# Side-chain swaps in a minibinder against PerR

The site on PerR, a FUR-family peroxide stress regulator from Myxococcota, posed a problem of mixed chemistry. Aromatic rings lay among charged groups, polar side chains and exposed loop backbone, so a binder had to cover greasy surface without stranding hydrogen-bonding partners. All structures and binding changes here came from a computational model, and none was measured.

Target: MRGRDTIASSRSADAKARVGRAAKTSKTAAKSHPHPRAEELLAELKRAGLKLTPQRIAIVRTLADDHSHPTAQDLFDRLRGAFPTMSFATVYNTLDALANCGLTGSLNLGGAIRFDPNTSPHHHAVCDGCGAIVDIPAEPPAAETKRLVLEGADGFRVRTEERIFRGLCRGCSTPQ

Starting binder: MTYREQFREEVRRAAERQIAELERIAKNPGSPERREQLRKQVRELLPLMEKLGLDNARLRDLYRKVFPDQ

The predicted pose of the binder on its target:
Amino acid sequence: MRGRDTIASSRSADAKARVGRAAKTSKTAAKSHPHPRAEELLAELKRAGLKLTPQRIAIVRTLADDHSHPTAQDLFDRLRGAFPTMSFATVYNTLDALANCGLTGSLNLGGAIRFDPNTSPHHHAVCDGCGAIVDIPAEPPAAETKRLVLEGADGFRVRTEERIFRGLCRGCSTPQ
Amino acid sequence: MTYREQFREEVRRAAERQIAELERIAKNPGSPERREQLRKQVRELLPLMEKLGLDNARLRDLYRKVFPDQ
């Protein structure tokens, strides 16, 4: 969300007139949505050597707009209506390519892997009762956390920190 | 490693669903469109399973029985 949209000042300055050929004219291409994250992901897949077929483009655009942390099966189920010949293998290979390039996060919460197109630093809260997953804004690792890591694994270079808070949401917090 | 193991498990579960569907249409063929969708799903899953080191013999053999000219 953050840095890409902020660069939007250069895109939005263009989107008004210069790039406006298509920027605001969703009326002729109902499926044409300006998704900077989707376009970034597609460009990286192309650089990784994958052809940008209509099916792969649909997968990436669906993922980029999805904040529910979908599984490969979730995406396949959503897309096979519009793409009856879409295969699970195509969805899997597209997601795997994105994850291998560091362009999507992956959450292993038991069960299927969930994909997260938001690669900005953030954490997750997971309800053990209903499975709801909520993004939590992240700050740089606390000084205490960095100190503990450095003391326990001397020479370890921290690149990122990801926390998962497990518990029960309000609706599930009254155990029976 | 957990990521790769989880992805292998997801593909394995997809194969089990395709096996069940092939068994179902072997007994009661659905629409031609549904059959073609399944044929393509299986044809593309088999090489992915092989790439991941998963045993695909059961799915492959059932696929050949249901789609013998393919």

The helical, 70-residue binder met the site with its first two helices. Each design was made from and compared with the parent, the best design up to that point. All residues mentioned with numbers above 70 belong to the target, and the rest to the binder.

## Design 1: F7→R/E44→D

After F7→R/E44→D, the predicted affinity was higher. In helix 1, F7 had rested against target Y92, D96 and I113, whereas arginine formed a salt bridge with D96, plausibly suiting that carboxylate better than a nonpolar ring. In helix 2, the shorter D44 kept its hydrogen bond and packing with target S87. Binder Y3 lost contact with A99. Neither swap was tested alone, and the pair became the parent.

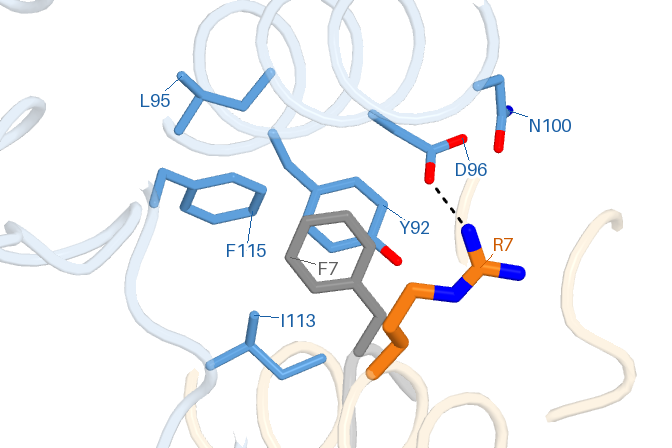
F7→R near target Y92, D96 and I113, with the old side chain gray, the new one orange and target residues blue. Throughout, dashed lines are the polar contacts of just the one model drawn; a bond that most other predictions lack is treated as absent in the text.

## Design 2: M1→L/V11→H

When M1→L/V11→H was introduced, the modelled complex was much weaker, with no reliable placement of the binder. The terminal M1 had hydrogen-bonded through its backbone to target N108, and V11 had leaned on Y92. A polar histidine may have suited that aromatic surface poorly, but the swaps were not separated. The parent stayed.

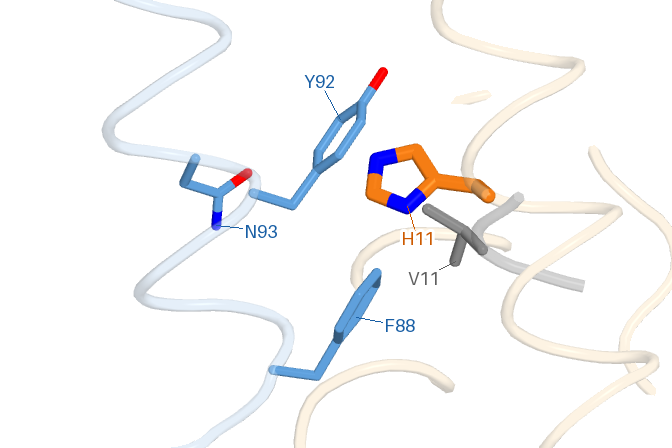
V11→H near target F88, Y92 and N93.

## Design 3: L45→Y/L52→V

With L45→Y/L52→V, the binder was expected to bind far less tightly, and its position became uncertain. These helix 2 leucines had lain against target F88 and grazed Y92, respectively. Tyrosine may have crowded the first contact, or valine fallen short of the second. Both were dropped.

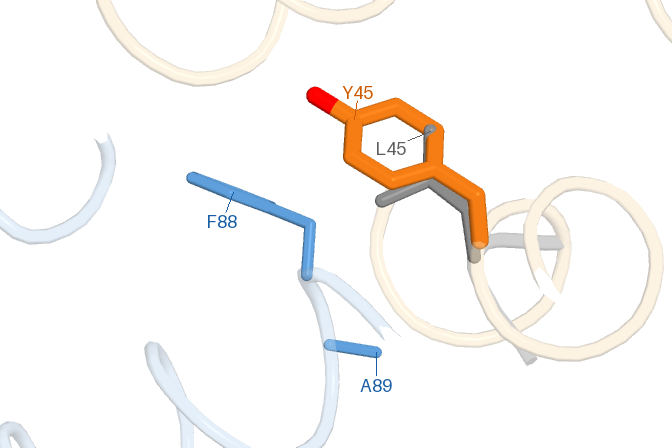
L45→Y beside target F88 and A89.

## Design 4: Y3→F/L48→K

Given Y3→F/L48→K, the target was predicted to find a much looser partner, with no dependable binding geometry. Y3 had covered target S106 and I113, and L48 had covered A89 and Y92. Burying a lysine charge there could have been costly, although the lost tyrosine hydroxyl was not ruled out. Neither swap was kept.

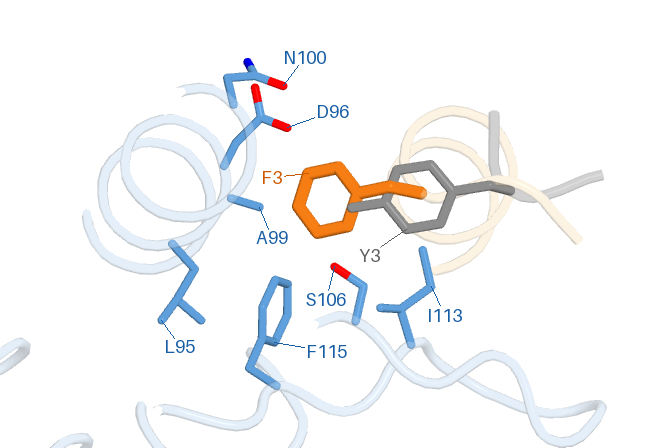
Y3→F near target S106 and I113, with the variant laid onto the earlier design's pose.

## Design 5: A14→R

After A14→R, the computed affinity was far lower, and no convincing complex emerged. The helix 1 alanine had sat against target F88, in a space that probably favored a methyl group over a long, charged chain. Alanine stayed.

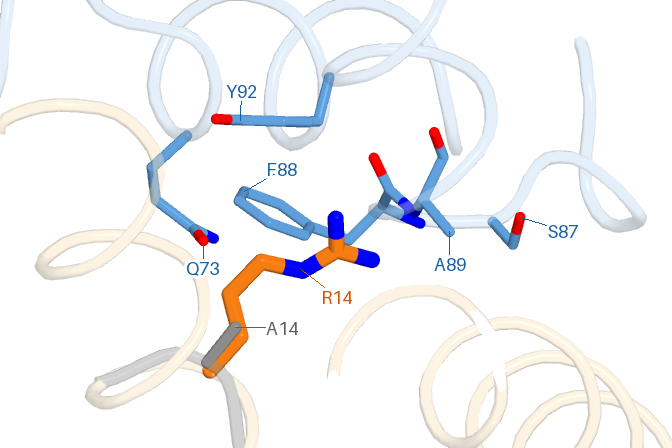
A14→R near target F88 and Y92, with the variant superimposed on the earlier design's pose.

## Design 6: R13→E/Q37→N/L52→M

When R13→E/Q37→N/L52→M was introduced, the predicted complex was weaker. R13 had brushed target G111 and A112, while glutamate made no lasting contact. N37 still met P84, and M52 still skimmed Y92. These small differences did not clearly explain the loss, and the parent stood.

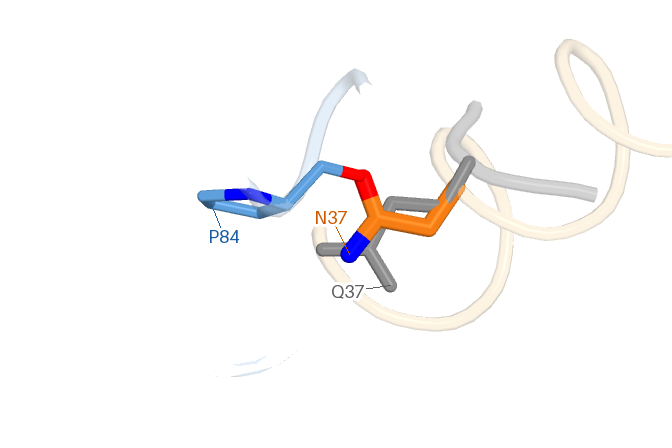
Q37→N beside target P84.

## Design 7: D44→S

With D44→S, the binder was expected to bind less tightly. Serine preserved the hydrogen bond to target S87 but lost the packing against it, suggesting that a hydroxyl alone could not replace aspartate's reach or charge. D44 was retained.

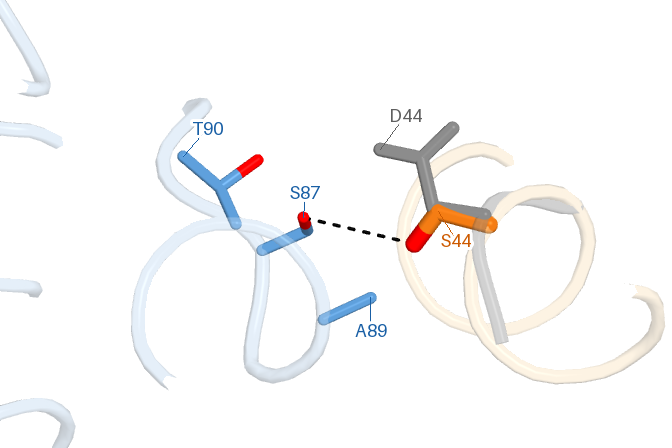
D44→S near target S87, A89 and T90.

## Design 8: Q41→L

Q41→L gave the target a much looser predicted partner, which could not be placed with confidence. This helix 2 glutamine had nestled against target F76 and S87, and in the starting design it had hydrogen-bonded to the backbone of M86 and F88. Leucine probably left that backbone unsatisfied, and it was discarded.

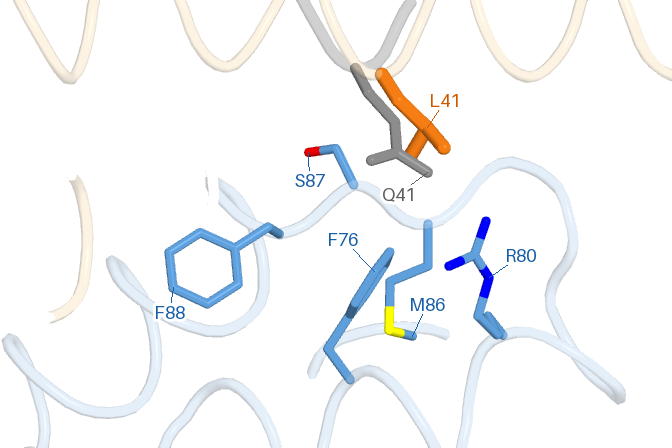
Q41→L among target F76, M86, S87 and F88.

## Design 9: V11→L/L48→I

After V11→L/L48→I, the predicted affinity was far lower, and the binding mode was unresolved. Both original residues had touched target Y92, with L48 also meeting A89. The swaps preserved hydrophobicity, so shape or helix preference may have mattered. The parent was unchanged.

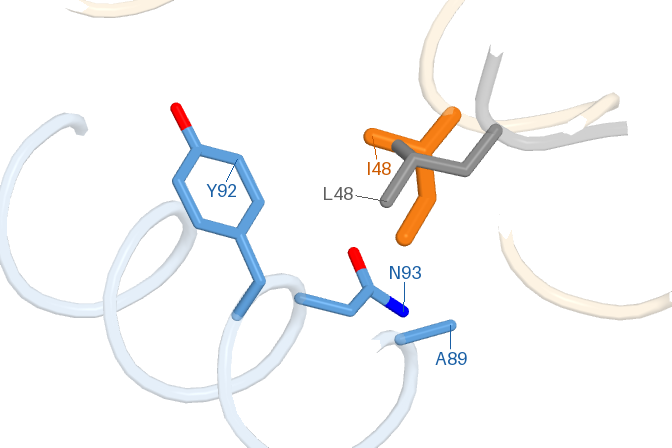
L48→I near target A89, Y92 and N93.

## Design 10: E10→R

When E10→R was introduced, the modelled complex was much weaker and had no trustworthy arrangement. In helix 1, E10 had hydrogen-bonded to the backbone of target A72 and lain against A112. Arginine, longer and a donor rather than an acceptor, probably mismatched this pocket. It was not kept.

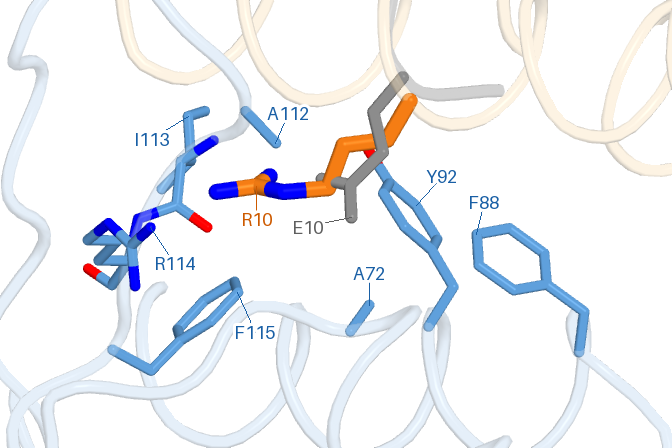
E10→R near target A72, A112 and I113, with the variant laid onto the earlier design's pose.

## Design 11: E10→D

With E10→D, the binder was expected to bind much more tightly. Aspartate stayed against target A112 but hydrogen-bonded to the backbone of I113 instead of A72. The shorter, less flexible chain may have held its carboxylate in a better position. This became the parent.

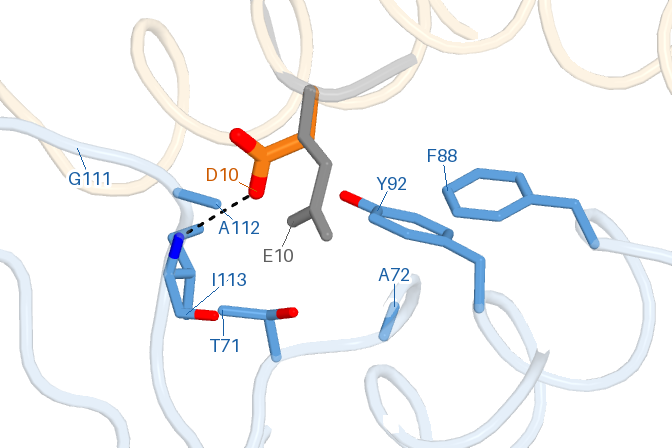
E10→D near target A72, A112 and I113.

## Design 12: Y3→R/R17→K/Q37→I

Given Y3→R/R17→K/Q37→I, the target was predicted to find a far looser partner. Contacts faded at every swapped position: R3 only grazed target S106 and I113, K17 lost arginine's hydrogen bond to Q73, and I37 scarcely reached P84. The backbone bond from M1 to N108 also disappeared. No single cause stood out, and the set was dropped.

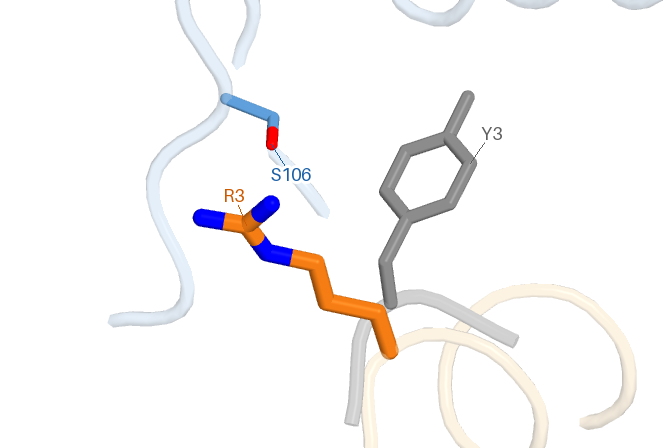
Y3→R beside target S106, with the old binder laid onto the new pose.

## Design 13: Y3→R/D61→A

After Y3→R/D61→A, the computed affinity was much lower. R3 exchanged tyrosine's packing against target S106 and I113 for a hydrogen bond to S106. Position 61, in helix 3, made no persistent target contact in either form. The lost ring contacts may have mattered, but so might a change within the binder's fold. The parent stayed.

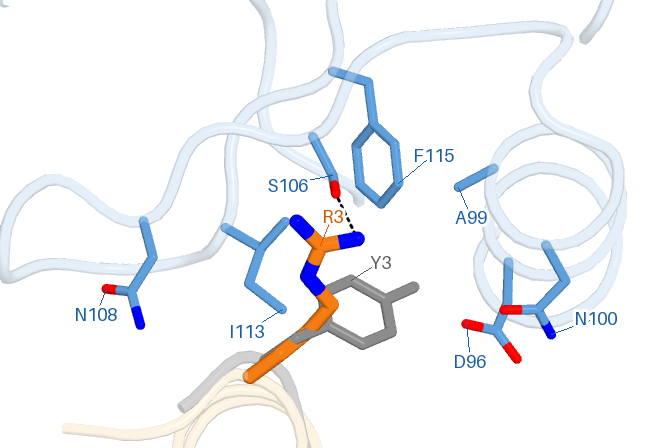
Y3→R near target S106, N108 and I113.

## Design 14: A15→S

When A15→S was introduced, the predicted complex was about as tight as before. Neither residue at this helix 1 position engaged the target steadily, which fitted the lack of effect. The parent was kept.

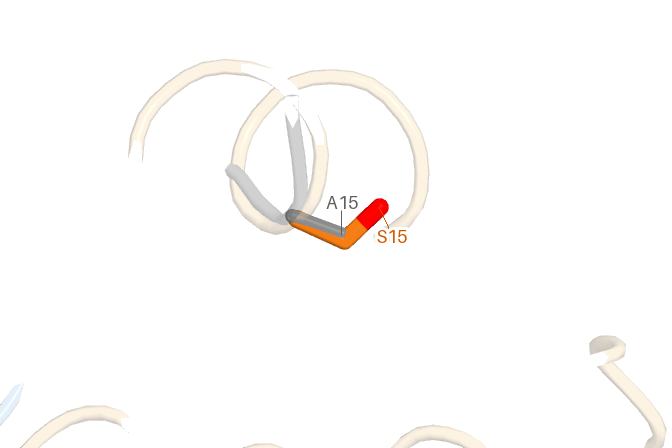
A15→S, with no target residue close enough to be drawn.

## Design 15: L45→F/L48→I

With L45→F/L48→I, the binder was expected to bind far less tightly, and no credible docking remained. L45 had lightly touched target F88 and A89, while L48 had pressed against A89 and Y92. As in designs 3 and 9, a ring at 45 or β-branching at 48 may have disturbed the fit. Both leucines stayed.

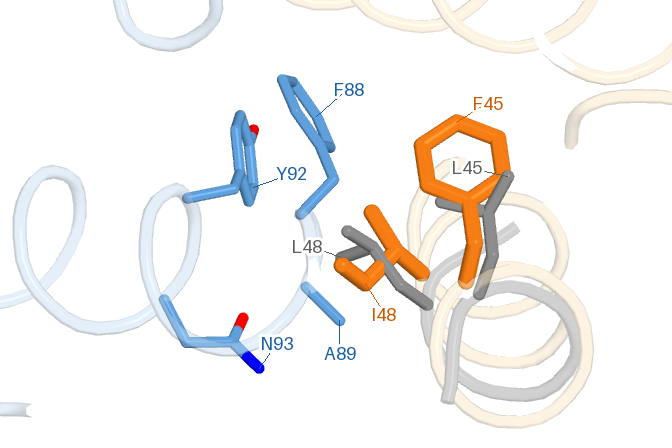
L45→F and L48→I near target F88, A89, Y92 and N93.

## Design 16: Y3→R/V11→F/A15→S

Y3→R/V11→F/A15→S gave the target a tighter predicted partner. R3 left target S106 and I113 for a salt bridge with E162. F11 spanned both F88 and Y92, where valine had reached only Y92, and S15 brushed F88. Binder Q18 gained a hydrogen bond to Q73 and contact with F88, and D10 settled against I113. M1 lost its bond to N108, and Q6 lost its contacts with G111 and I113.

Since A15→S alone had been neutral and Y3→R had accompanied earlier losses, F11 was a plausible contributor, but it was never isolated. All three swaps entered the parent.

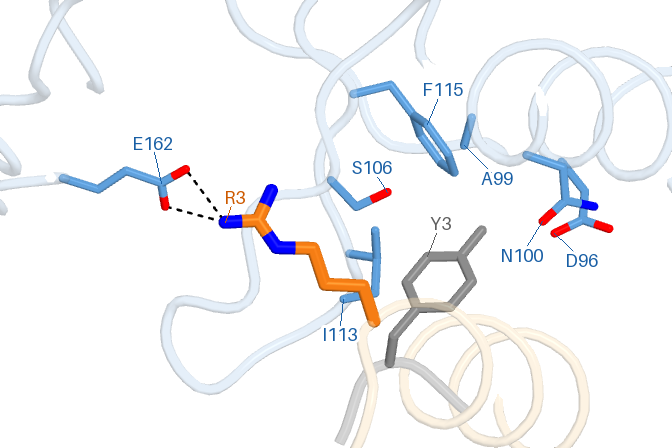
Y3→R near target S106, I113 and E162.

## Design 17: Q6→L/A14→R/Q37→I

After Q6→L/A14→R/Q37→I, the predicted affinity was far lower. L6 still touched target N108 but could not hydrogen-bond to it. R14 reached A112 as well as F88, and I37 lay against P84 and T85. Meanwhile, Q41 lost its bond to the F88 backbone, and L48 lost contact with N93. The added bulk may have displaced helix 2, consistent with crowding in design 5. The parent stood.

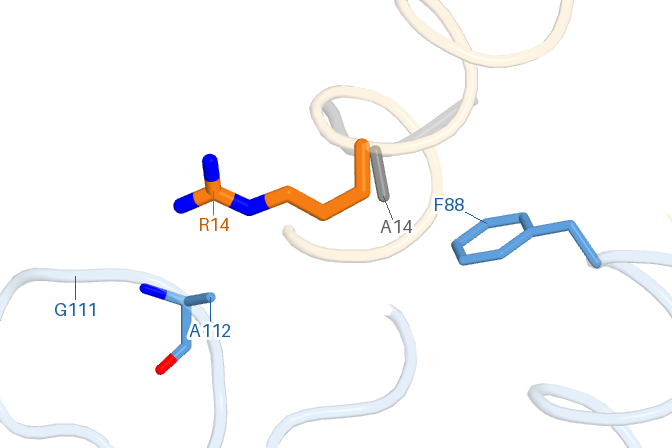
A14→R near target F88, G111 and A112.

## What the predictions favor

Design 16 was the best overall, carrying Y3→R/F7→R/E10→D/V11→F/A15→S/E44→D. Its interface was modelled with confidence, and its predicted binding was much stronger than the starting binder's.

Final binder: MTRREQRREDFRRASERQIAELERIAKNPGSPERREQLRKQVRDLLPLMEKLGLDNARLRDLYRKVFPDQ

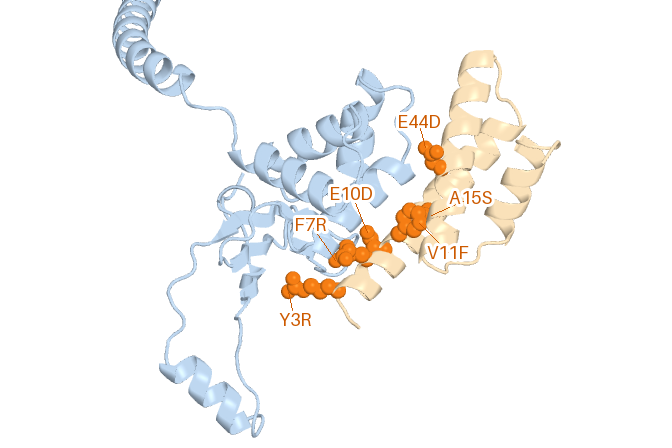
The final complex, with the target pale blue, the binder pale orange and side chains that differ from the start as orange spheres.

On helix 1, the predictions favored a short carboxylate at 10, hydrogen-bonded to target Y92 and the I113 backbone. This was the clearest single-swap gain. Arginines at 7 and 3 paired with D96 and E162, although R3 was favorable only alongside F11 and S15. The target's aromatic patch took a ring at 11, against F88 and Y92, and a small alanine at 14. Binder R4, Q6 and Q18 added hydrogen bonds to N100, N108 and Q73, respectively.

On helix 2, the predictions favored glutamine at 41 for the M86 and F88 backbone, aspartate at 44 for S87, and leucine at 48 against A89 and N93.

The clearest swaps to avoid were arginine at 10 or 14, leucine at 41 and serine at 44. Rings at 45 and replacements of L48 also accompanied large predicted losses, though always in combination with other swaps.